User: Which surface does this nanobody cover on Mak3, the catalytic subunit of the N-terminal acetyltransferase C complex from Coemansia?

Target: MASTDIFEYRIYEKESDLEPAMALIDQDLSEPYSIYTYRYFVQQWPNLCILAFNKQADKCIGVIICKLEPHKTNANEYFGVNKTVLNRGYIGMVAVDPQYRKQGVGSSLVMQALDAMKKQGADEVLSERC

Starting nanobody: QVQLQESGGGLVQAGGSLRLSCAAAGRPISDYINGWFRQAPGKEREFVGTMSAGDGSTYYADSVKGRFIISRDNAKNTVYLQMNSLKPEDTAVYYCAAARFDPRRNGWYLYWGQGTQVTVSS

Predicted complex (target, then binder):
């Protein structure tokens, strides 16, 4: 069975993008994050913060928020080479509107975020503990 | 952990069809989010579509929706991209990708095939 839903993906562009993203993420939390936590991610890595919209409903139905930062490794992990700085990506927050689950939104957000982080030089990508 | 090999690329006339295969070795392909990407000369790699692990829900980029179909044969450990109504702008190297979260390492892993060339002549 083929889905006819059309989901538009776009990166974070402006502060008003935060309100729908926060609404999706916070509903799954016992205590919502502060606006400053969200701003920390989206202002530094806006192109790693991807929103999914249902184009017909003009509604944000999914969000993924990531970061990418350098991480120093121990030199003895790389014989014959000085200390290595790795670029480490993190998937920090992922949420999908319950009405739109099982339609590939979450998997598509993850895949596109992983590709984006790899394009920017991520050597590895971690997530928060499940 | 998973090794991916694409096949089925080639030269095809506009309006034609082609089916790409992505054979996986090492682990069951159904454990992964499966993806297809493409890269035309001089352009950045472009998302084509995904298939979710487990239930196999699919999503497609607008440029290919309605023309391309992702499917999976778990017995053959293979993911397919059926490409119909091909256009010259579909000309690219096509890559299959597989992504999985490993809770033991708290890490996401993304594996790529080597790519297969698709050329659509007008």
């Amino acid at each position: 069975m083929a889905s006819t839903d059309i989901f538009e993906y776009r990166i974070y562009e402006k502060e008003s993008d935060l309100e729908p993203a926060m609404a999706l993420i916070d509903q799954d939390l016992s205590e919502p994050y502060s606006i400053y936590t969200y701003r920390y991610f989206v202002q530094q890595w806006p192109n790693l913060c991807i929103l999914a919209f249902n184009k017909q409903a003009d509604k944000c139905i999914g969000v993924i928020i990531c970061k990418l930062e350098p991480h120093k490794t121990n030199a003895n992990e790389y014989f014959g080479v000085n200390k290595t700085v790795l670029n480490r990506g993190y998937i920090g927050m992922v949420a999908v509107d319950p009405q739109y689950r099982k339609q590939g939104v979450g998997s598509s957000l993850v895949m596109q975020a992983l590709d984006a982080m790899k394009k920017q030089g991520a050597d590895e990508v971690l997530s928060e503990r499940c | 952990q998973v090794q991916l090999q694409e096949s089925g690329g080639g030269l095809v006339q506009a309006g034609g069809s082609l089916r790409l295969s992505c054979a996986a070795a090492g682990r069951p392909i159904s454990d992964y989010i499966n993806g297809w990407f493409r890269q035309a000369p001089g352009k950045e790699r472009e998302f084509v579509g995904t298939m979710s692990a487990g239930d196999g829900s699919t999503y497609y980029a607008d440029s290919v929706k309605g023309r391309f179909i992702i499917s999976r044969d778990n017995a053959k450990n293979t993911v397919y991209l059926q490409m119909n109504s091909l256009k010259p702008e579909d000309t690219a190297v096509y890559y299959c990708a597989a992504a999985r979260f490993d809770p033991r390492r708290n890490g996401w892993y993304l594996y790529w095939g080597q790519g297969t060339q698709v050329t659509v002549s007008s």

Reply: It covers the target helix running from Ser107 to Lys119, the strand around Val125 and Ser127, and a patch near Phe7 and Tyr9. Numbering is sequential along each chain and follows no antibody scheme. Every structure and binding effect here is computed by a prediction model, not measured.

User: What happens on swapping asparagine 106 to isoleucine in CDR3?

Reply: The swap is predicted to diminish binding. Asn106 hydrogen bonds with the backbone of target Ser127, whereas isoleucine only grazes the strand, and binder Phe101 shifts from target Ser127 to Arg129. The lost bonding probably explains the drop. The starting design stays the parent, on which further swaps are made.

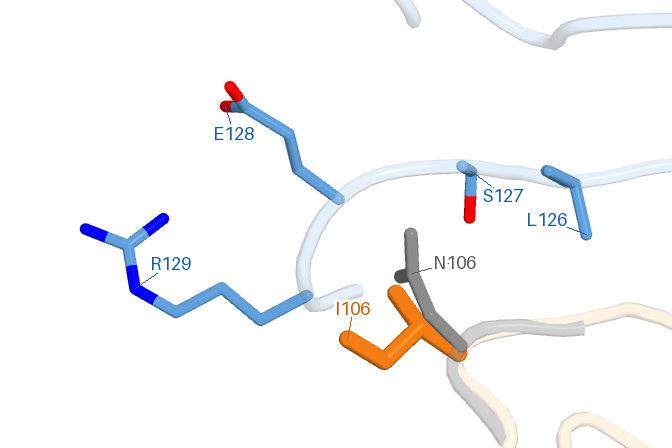
Asparagine 106 to isoleucine near target Leu126 to Arg129, with the old side chain gray, the new one orange and target residues blue. Each close-up shows one of several predicted models, with close polar atoms joined by dashes; the text counts only contacts that most of the models share.

User: And phenylalanine 101 to tyrosine, in the same loop?

Reply: Predicted binding is about the same, so the parent stays. Either ring rests against target Ser127, and the added hydroxyl finds no hydrogen bond in this setting.

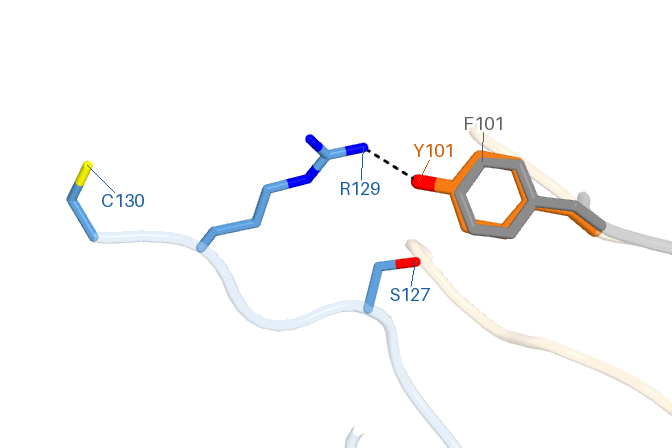
Phenylalanine 101 to tyrosine, with target Ser127, Arg129 and Cys130.

User: What about asparagine 106 to threonine?

Reply: This leaves predicted binding essentially unchanged and is not kept. Unlike isoleucine, threonine preserves the backbone pairing with target Ser127, which suggests that this bond matters more than asparagine's additional one.

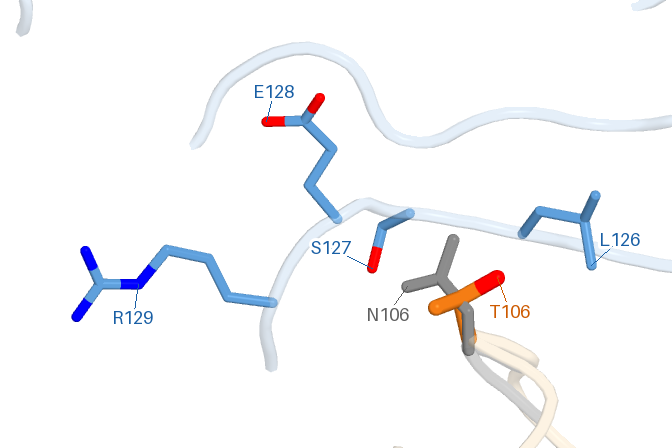
Asparagine 106 to threonine, beside target Leu126 to Arg129.

User: How does tryptophan 108 to serine fare in CDR3?

Reply: It is predicted to diminish binding greatly and is dropped. Trp108 lies against target Ile91, Val110, Leu114 and Val125, and pairs with the Val125 backbone. With serine, the nanobody has no reliable placement, probably because so small a side chain cannot cover this hydrophobic patch.

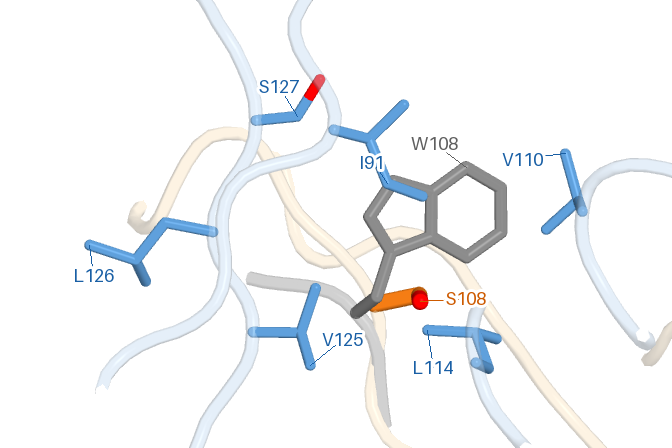
Tryptophan 108 to serine, overlaid on the parent's pose, with target Ile91, Val110, Leu114 and Val125.

User: And threonine 50 to arginine in CDR2?

Reply: This too is predicted to diminish binding sharply, so the parent stands. Thr50 sits against Ser108 and Met111 of the target helix. The variant cannot be placed with confidence, and a long, charged arginine plausibly has no room there.

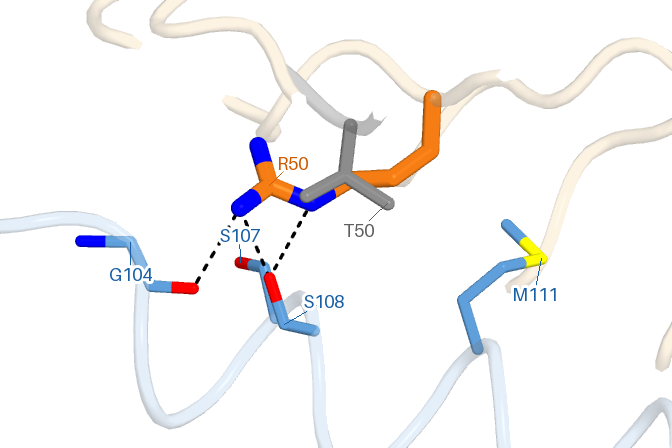
Threonine 50 to arginine, with target Gly104, Ser107, Ser108 and Met111.

User: What does aspartate 55 to lysine do in that loop?

Reply: It is predicted to diminish binding and is set aside. Asp55 brushes target Lys102, while lysine finds no lasting partner, and binder Ser52 loses its hydrogen bond to target Ser107. Repulsion between the lysines may unsettle the loop.

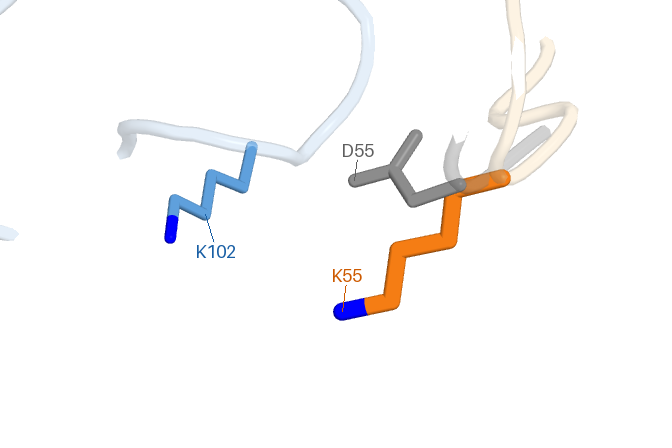
Aspartate 55 to lysine, near target Lys102.

User: Suppose one step combines threonine 50 to proline, tyrosine 59 to aspartate and alanine 99 to proline?

Reply: The combination is predicted to diminish binding greatly and is discarded. In the parent, Thr50 and CDR3's Ala99 touch target Met111, while CDR2's Tyr59 rests on target Phe7, Tyr9 and Ser108. No dependable pose remains. Prolines could distort the binder's backbone, but no single swap can be blamed.

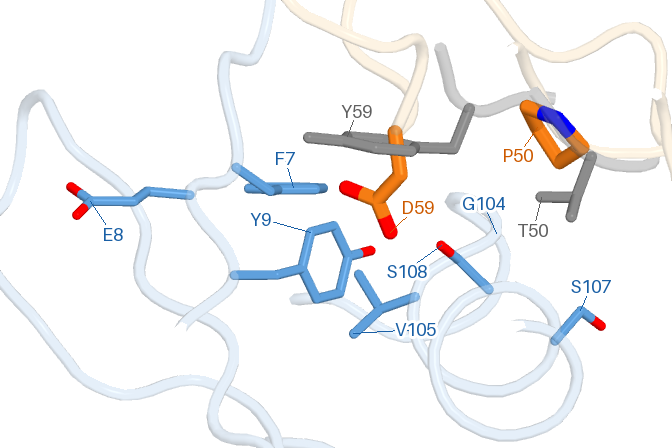
Tyrosine 59 to aspartate and threonine 50 to proline, overlaid on the parent's pose, with target Phe7, Tyr9 and Ser108.

User: What about serine 52 to glutamate in CDR2?

Reply: Glutamate is predicted to diminish binding, so serine stays. The hydrogen bond to target Ser107 survives, but binder Thr50 loses target Ser108 and Met111, and binder Ile33 loses target Val110. Despite new contacts elsewhere, the longer side chain seems to ease the nanobody off this part of the helix.

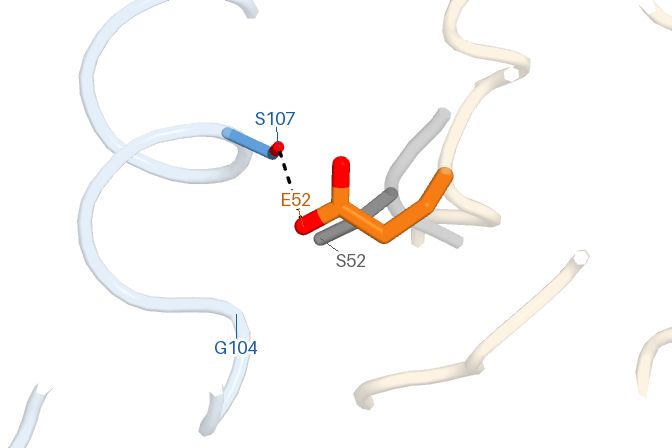
Serine 52 to glutamate, with target Gly104 and Ser107.

User: And isoleucine 33 to leucine, alanine 97 to arginine and leucine 110 to histidine together?

Reply: They are predicted to diminish binding severely and are not kept. CDR1's Ile33 and CDR3's Ala97 normally meet target Met111, and binder Leu110 meets target Leu114. The variant has no trustworthy pose. Bulk and polarity probably suit this greasy face poorly, though the swaps' effects cannot be separated.

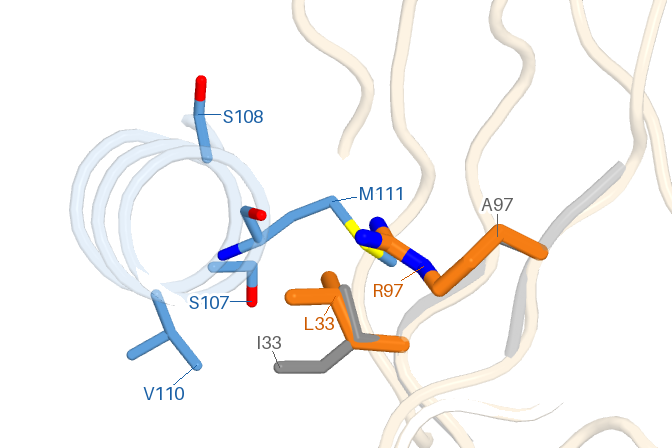
Isoleucine 33 to leucine and alanine 97 to arginine, overlaid on the parent's pose, with target Ser107, Val110 and Met111.

User: What comes of alanine 53 to proline, phenylalanine 101 to tyrosine and asparagine 106 to glycine?

Reply: This step is predicted to boost binding and gives the new parent. Tyr101 now hydrogen bonds to the backbone of target Ser127 and Arg129 and leans on Arg129 and Cys130. Gly106 retains the backbone pairing with target Ser127, while Pro53 in CDR2 just reaches target Ser107. Tyrosine alone makes little difference, so it may need its companions, perhaps glycine's flexibility, but the credit belongs to the set.

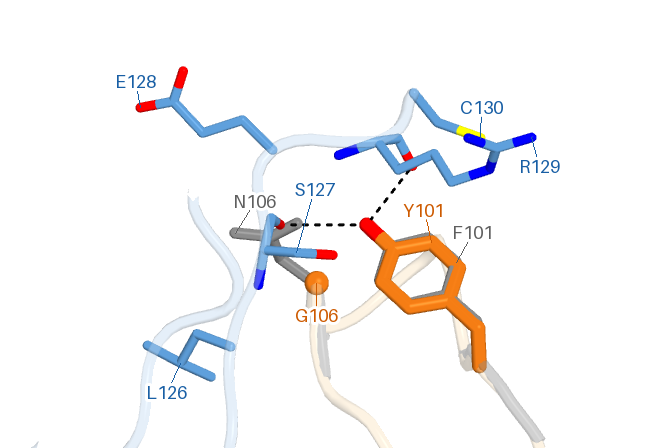
Phenylalanine 101 to tyrosine and asparagine 106 to glycine, along target Leu126 to Cys130.

User: How about glycine 107 to methionine in CDR3?

Reply: Methionine is predicted to boost binding and is carried forward. Glycine only skims target Val125 and Leu126, whereas methionine settles against Leu126. Binder Tyr59 also picks up target Gly104. Giving the target leucine a flexible hydrophobic partner is the likely benefit.

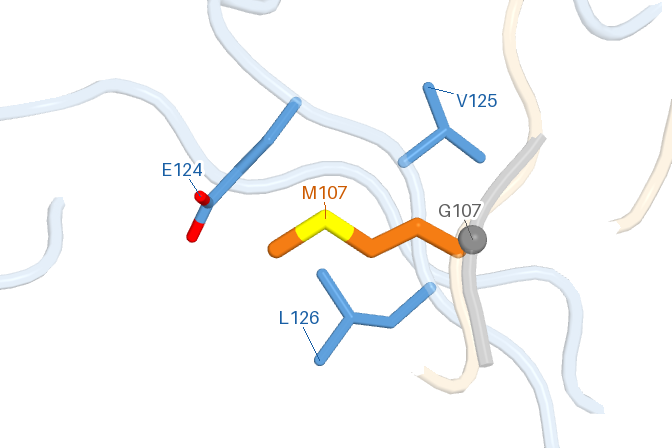
Glycine 107 to methionine, with target Glu124, Val125 and Leu126.

User: What if serine 52 to asparagine, serine 57 to asparagine and alanine 99 to serine come together?

Reply: Together they are predicted to diminish binding, leaving the parent in place. Asn52 still bonds to target Ser107, and Ser99 still touches target Met111. However, CDR2 position 57 gives up its hydrogen bond to the target Lys102 backbone and its contact with Gln103, and binder Ala97 loses target Met111. Any of these losses could contribute.

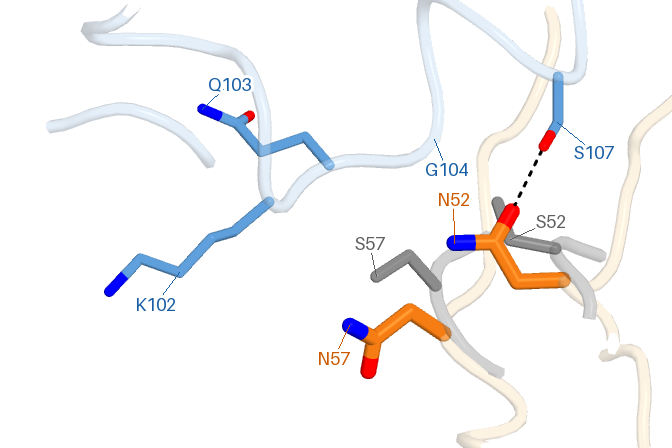
Serine 57 to asparagine and serine 52 to asparagine, with target Lys102, Gln103 and Ser107.

User: And proline 53 to serine?

Reply: Predicted binding holds about level, and proline stays. Its faint contact with target Ser107 disappears, while binder Met107 gains target Glu124. Position 53 appears to contribute little directly.

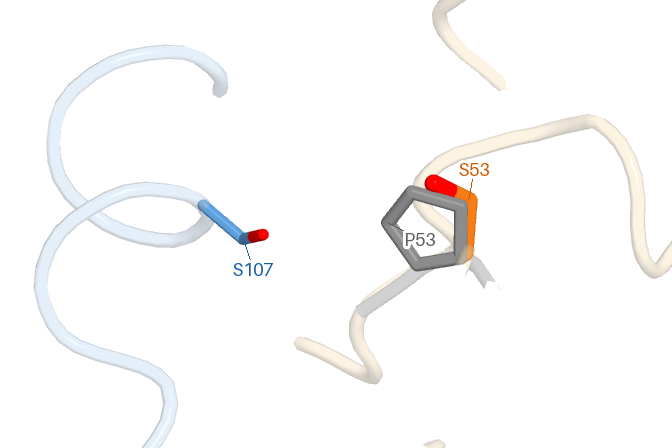
Proline 53 to serine, near target Ser107.

User: What does leucine 110 to threonine do in CDR3?

Reply: It is predicted to diminish binding and is dropped. In this parent, Leu110 spans target Met111 and Leu114, but threonine scarcely reaches Leu114. Framework contacts shift too: Arg45 loses its packing against target Lys119, and Trp112 moves from target Asp115 to Lys118. A shorter, more polar side chain probably covers the helix less well.

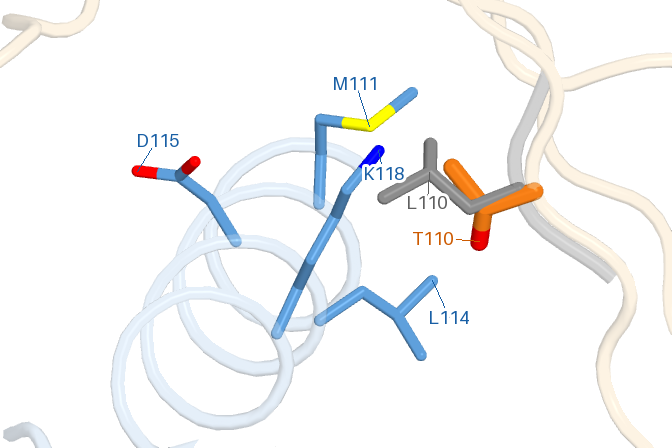
Leucine 110 to threonine, with target Met111, Leu114, Asp115 and Lys118.

User: And tyrosine 59 to threonine in CDR2?

Reply: This swap is predicted to boost binding and joins the parent. Tyrosine bonds to the target Phe7 backbone and lies across Phe7, Tyr9, Gly104 and Ser108. Threonine keeps touching target Tyr9 and hydrogen bonds to it and to Asp5. Binder Phe47 now reaches target Tyr9, binder Thr50 bonds to target Ser108, and binder Tyr60 gains a bond to target Asp5 as binder Lys65 loses one. The smaller residue may let its neighbors settle closer.

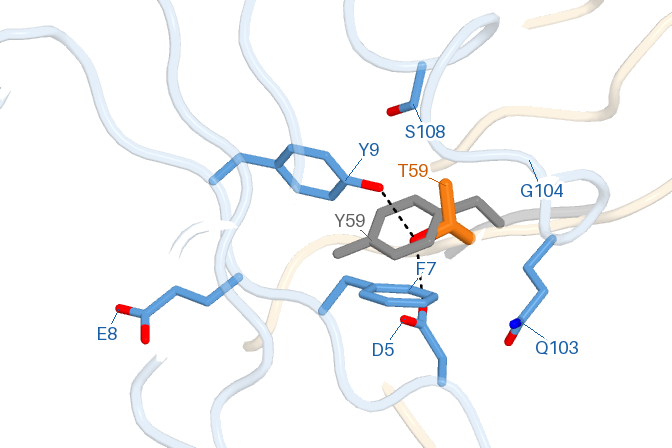
Tyrosine 59 to threonine, with target Asp5, Phe7, Tyr9 and Ser108.

User: What about isoleucine 33 to threonine, aspartate 55 to proline and leucine 110 to asparagine?

Reply: The trio is predicted to diminish binding greatly and is discarded. Ile33 and Leu110 normally cover target Val110, Met111 and Leu114, with binder Asp55 near target Lys102. No convincing pose emerges. Turning hydrophobic contacts polar is a plausible cause, though the proline may also matter.

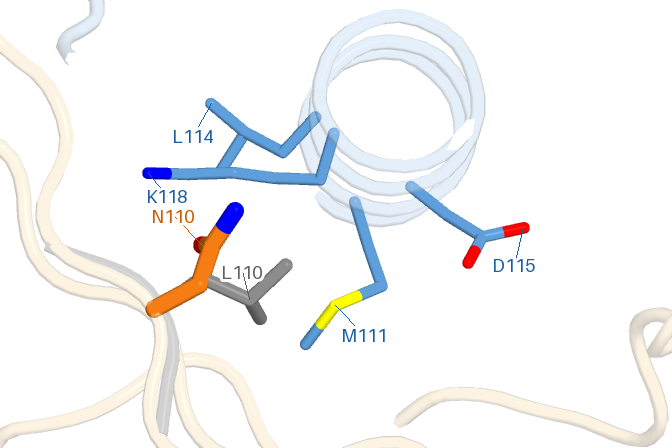
Leucine 110 to asparagine, overlaid on the parent's pose, with target Met111, Leu114, Asp115 and Lys118.

User: How does proline 53 to leucine fare?

Reply: Binding is predicted to stay much the same, so the parent is retained. Both residues merely brush target Ser107. Binder Glu44 gains a salt bridge with target Lys119 while binder Ser52 loses its bond to target Ser107, changes that may offset each other.

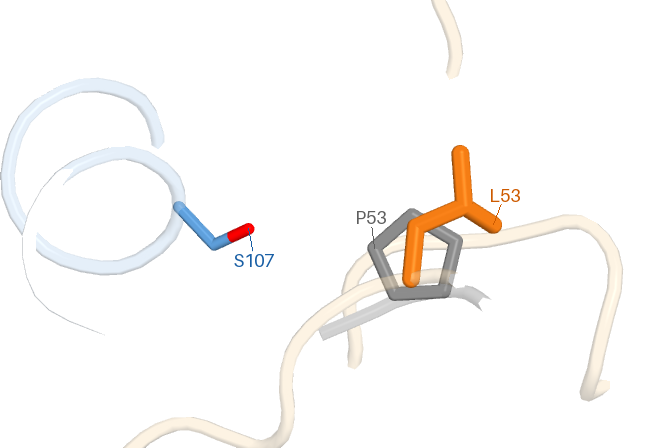
Proline 53 to leucine, near target Ser107.

User: Which design comes out best overall?

Reply: The best carries alanine 53 to proline, tyrosine 59 to threonine, phenylalanine 101 to tyrosine, asparagine 106 to glycine and glycine 107 to methionine. Together they are predicted to boost binding greatly over the start, with a confidently modelled interface.

Its sequence is: QVQLQESGGGLVQAGGSLRLSCAAAGRPISDYINGWFRQAPGKEREFVGTMSPGDGSTTYADSVKGRFIISRDNAKNTVYLQMNSLKPEDTAVYYCAAARYDPRRGMWYLYWGQGTQVTVSS

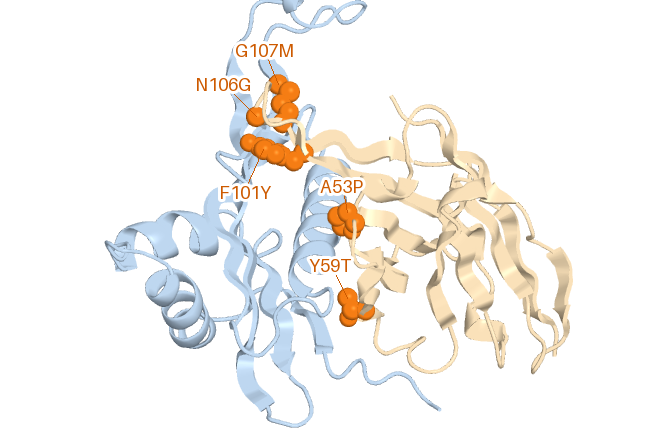
The final complex, with the target pale blue, the binder pale orange and side chains that differ from the start as orange spheres.

User: What does this target want from a binder?

Reply: The predictions favor hydrophobic cover for the target helix at Val110, Met111 and Leu114. The binder supplies a large aromatic at Trp108, aliphatic Ile33 and Leu110, and compact Thr50, Ala97 and Ala99, although positions 33, 97 and 99 change only in combinations. Framework Phe37 and Phe47 extend the cover, and binder Arg45 forms a salt bridge with target Asp115.

Along the target strand, they favor backbone pairing from binder positions 106 and 108, methionine at 107 against target Leu126, and binder Tyr101 in the company of Gly106 and Pro53. In CDR2, they favor small hydroxyl side chains at 50, 52, 57 and 59, while 53 tolerates variety.

They argue against shrinking binder Trp108, making position 110 polar, putting long charged residues at 50 or 52, placing lysine at 55 near target Lys102, or losing the backbone bond to target Ser127.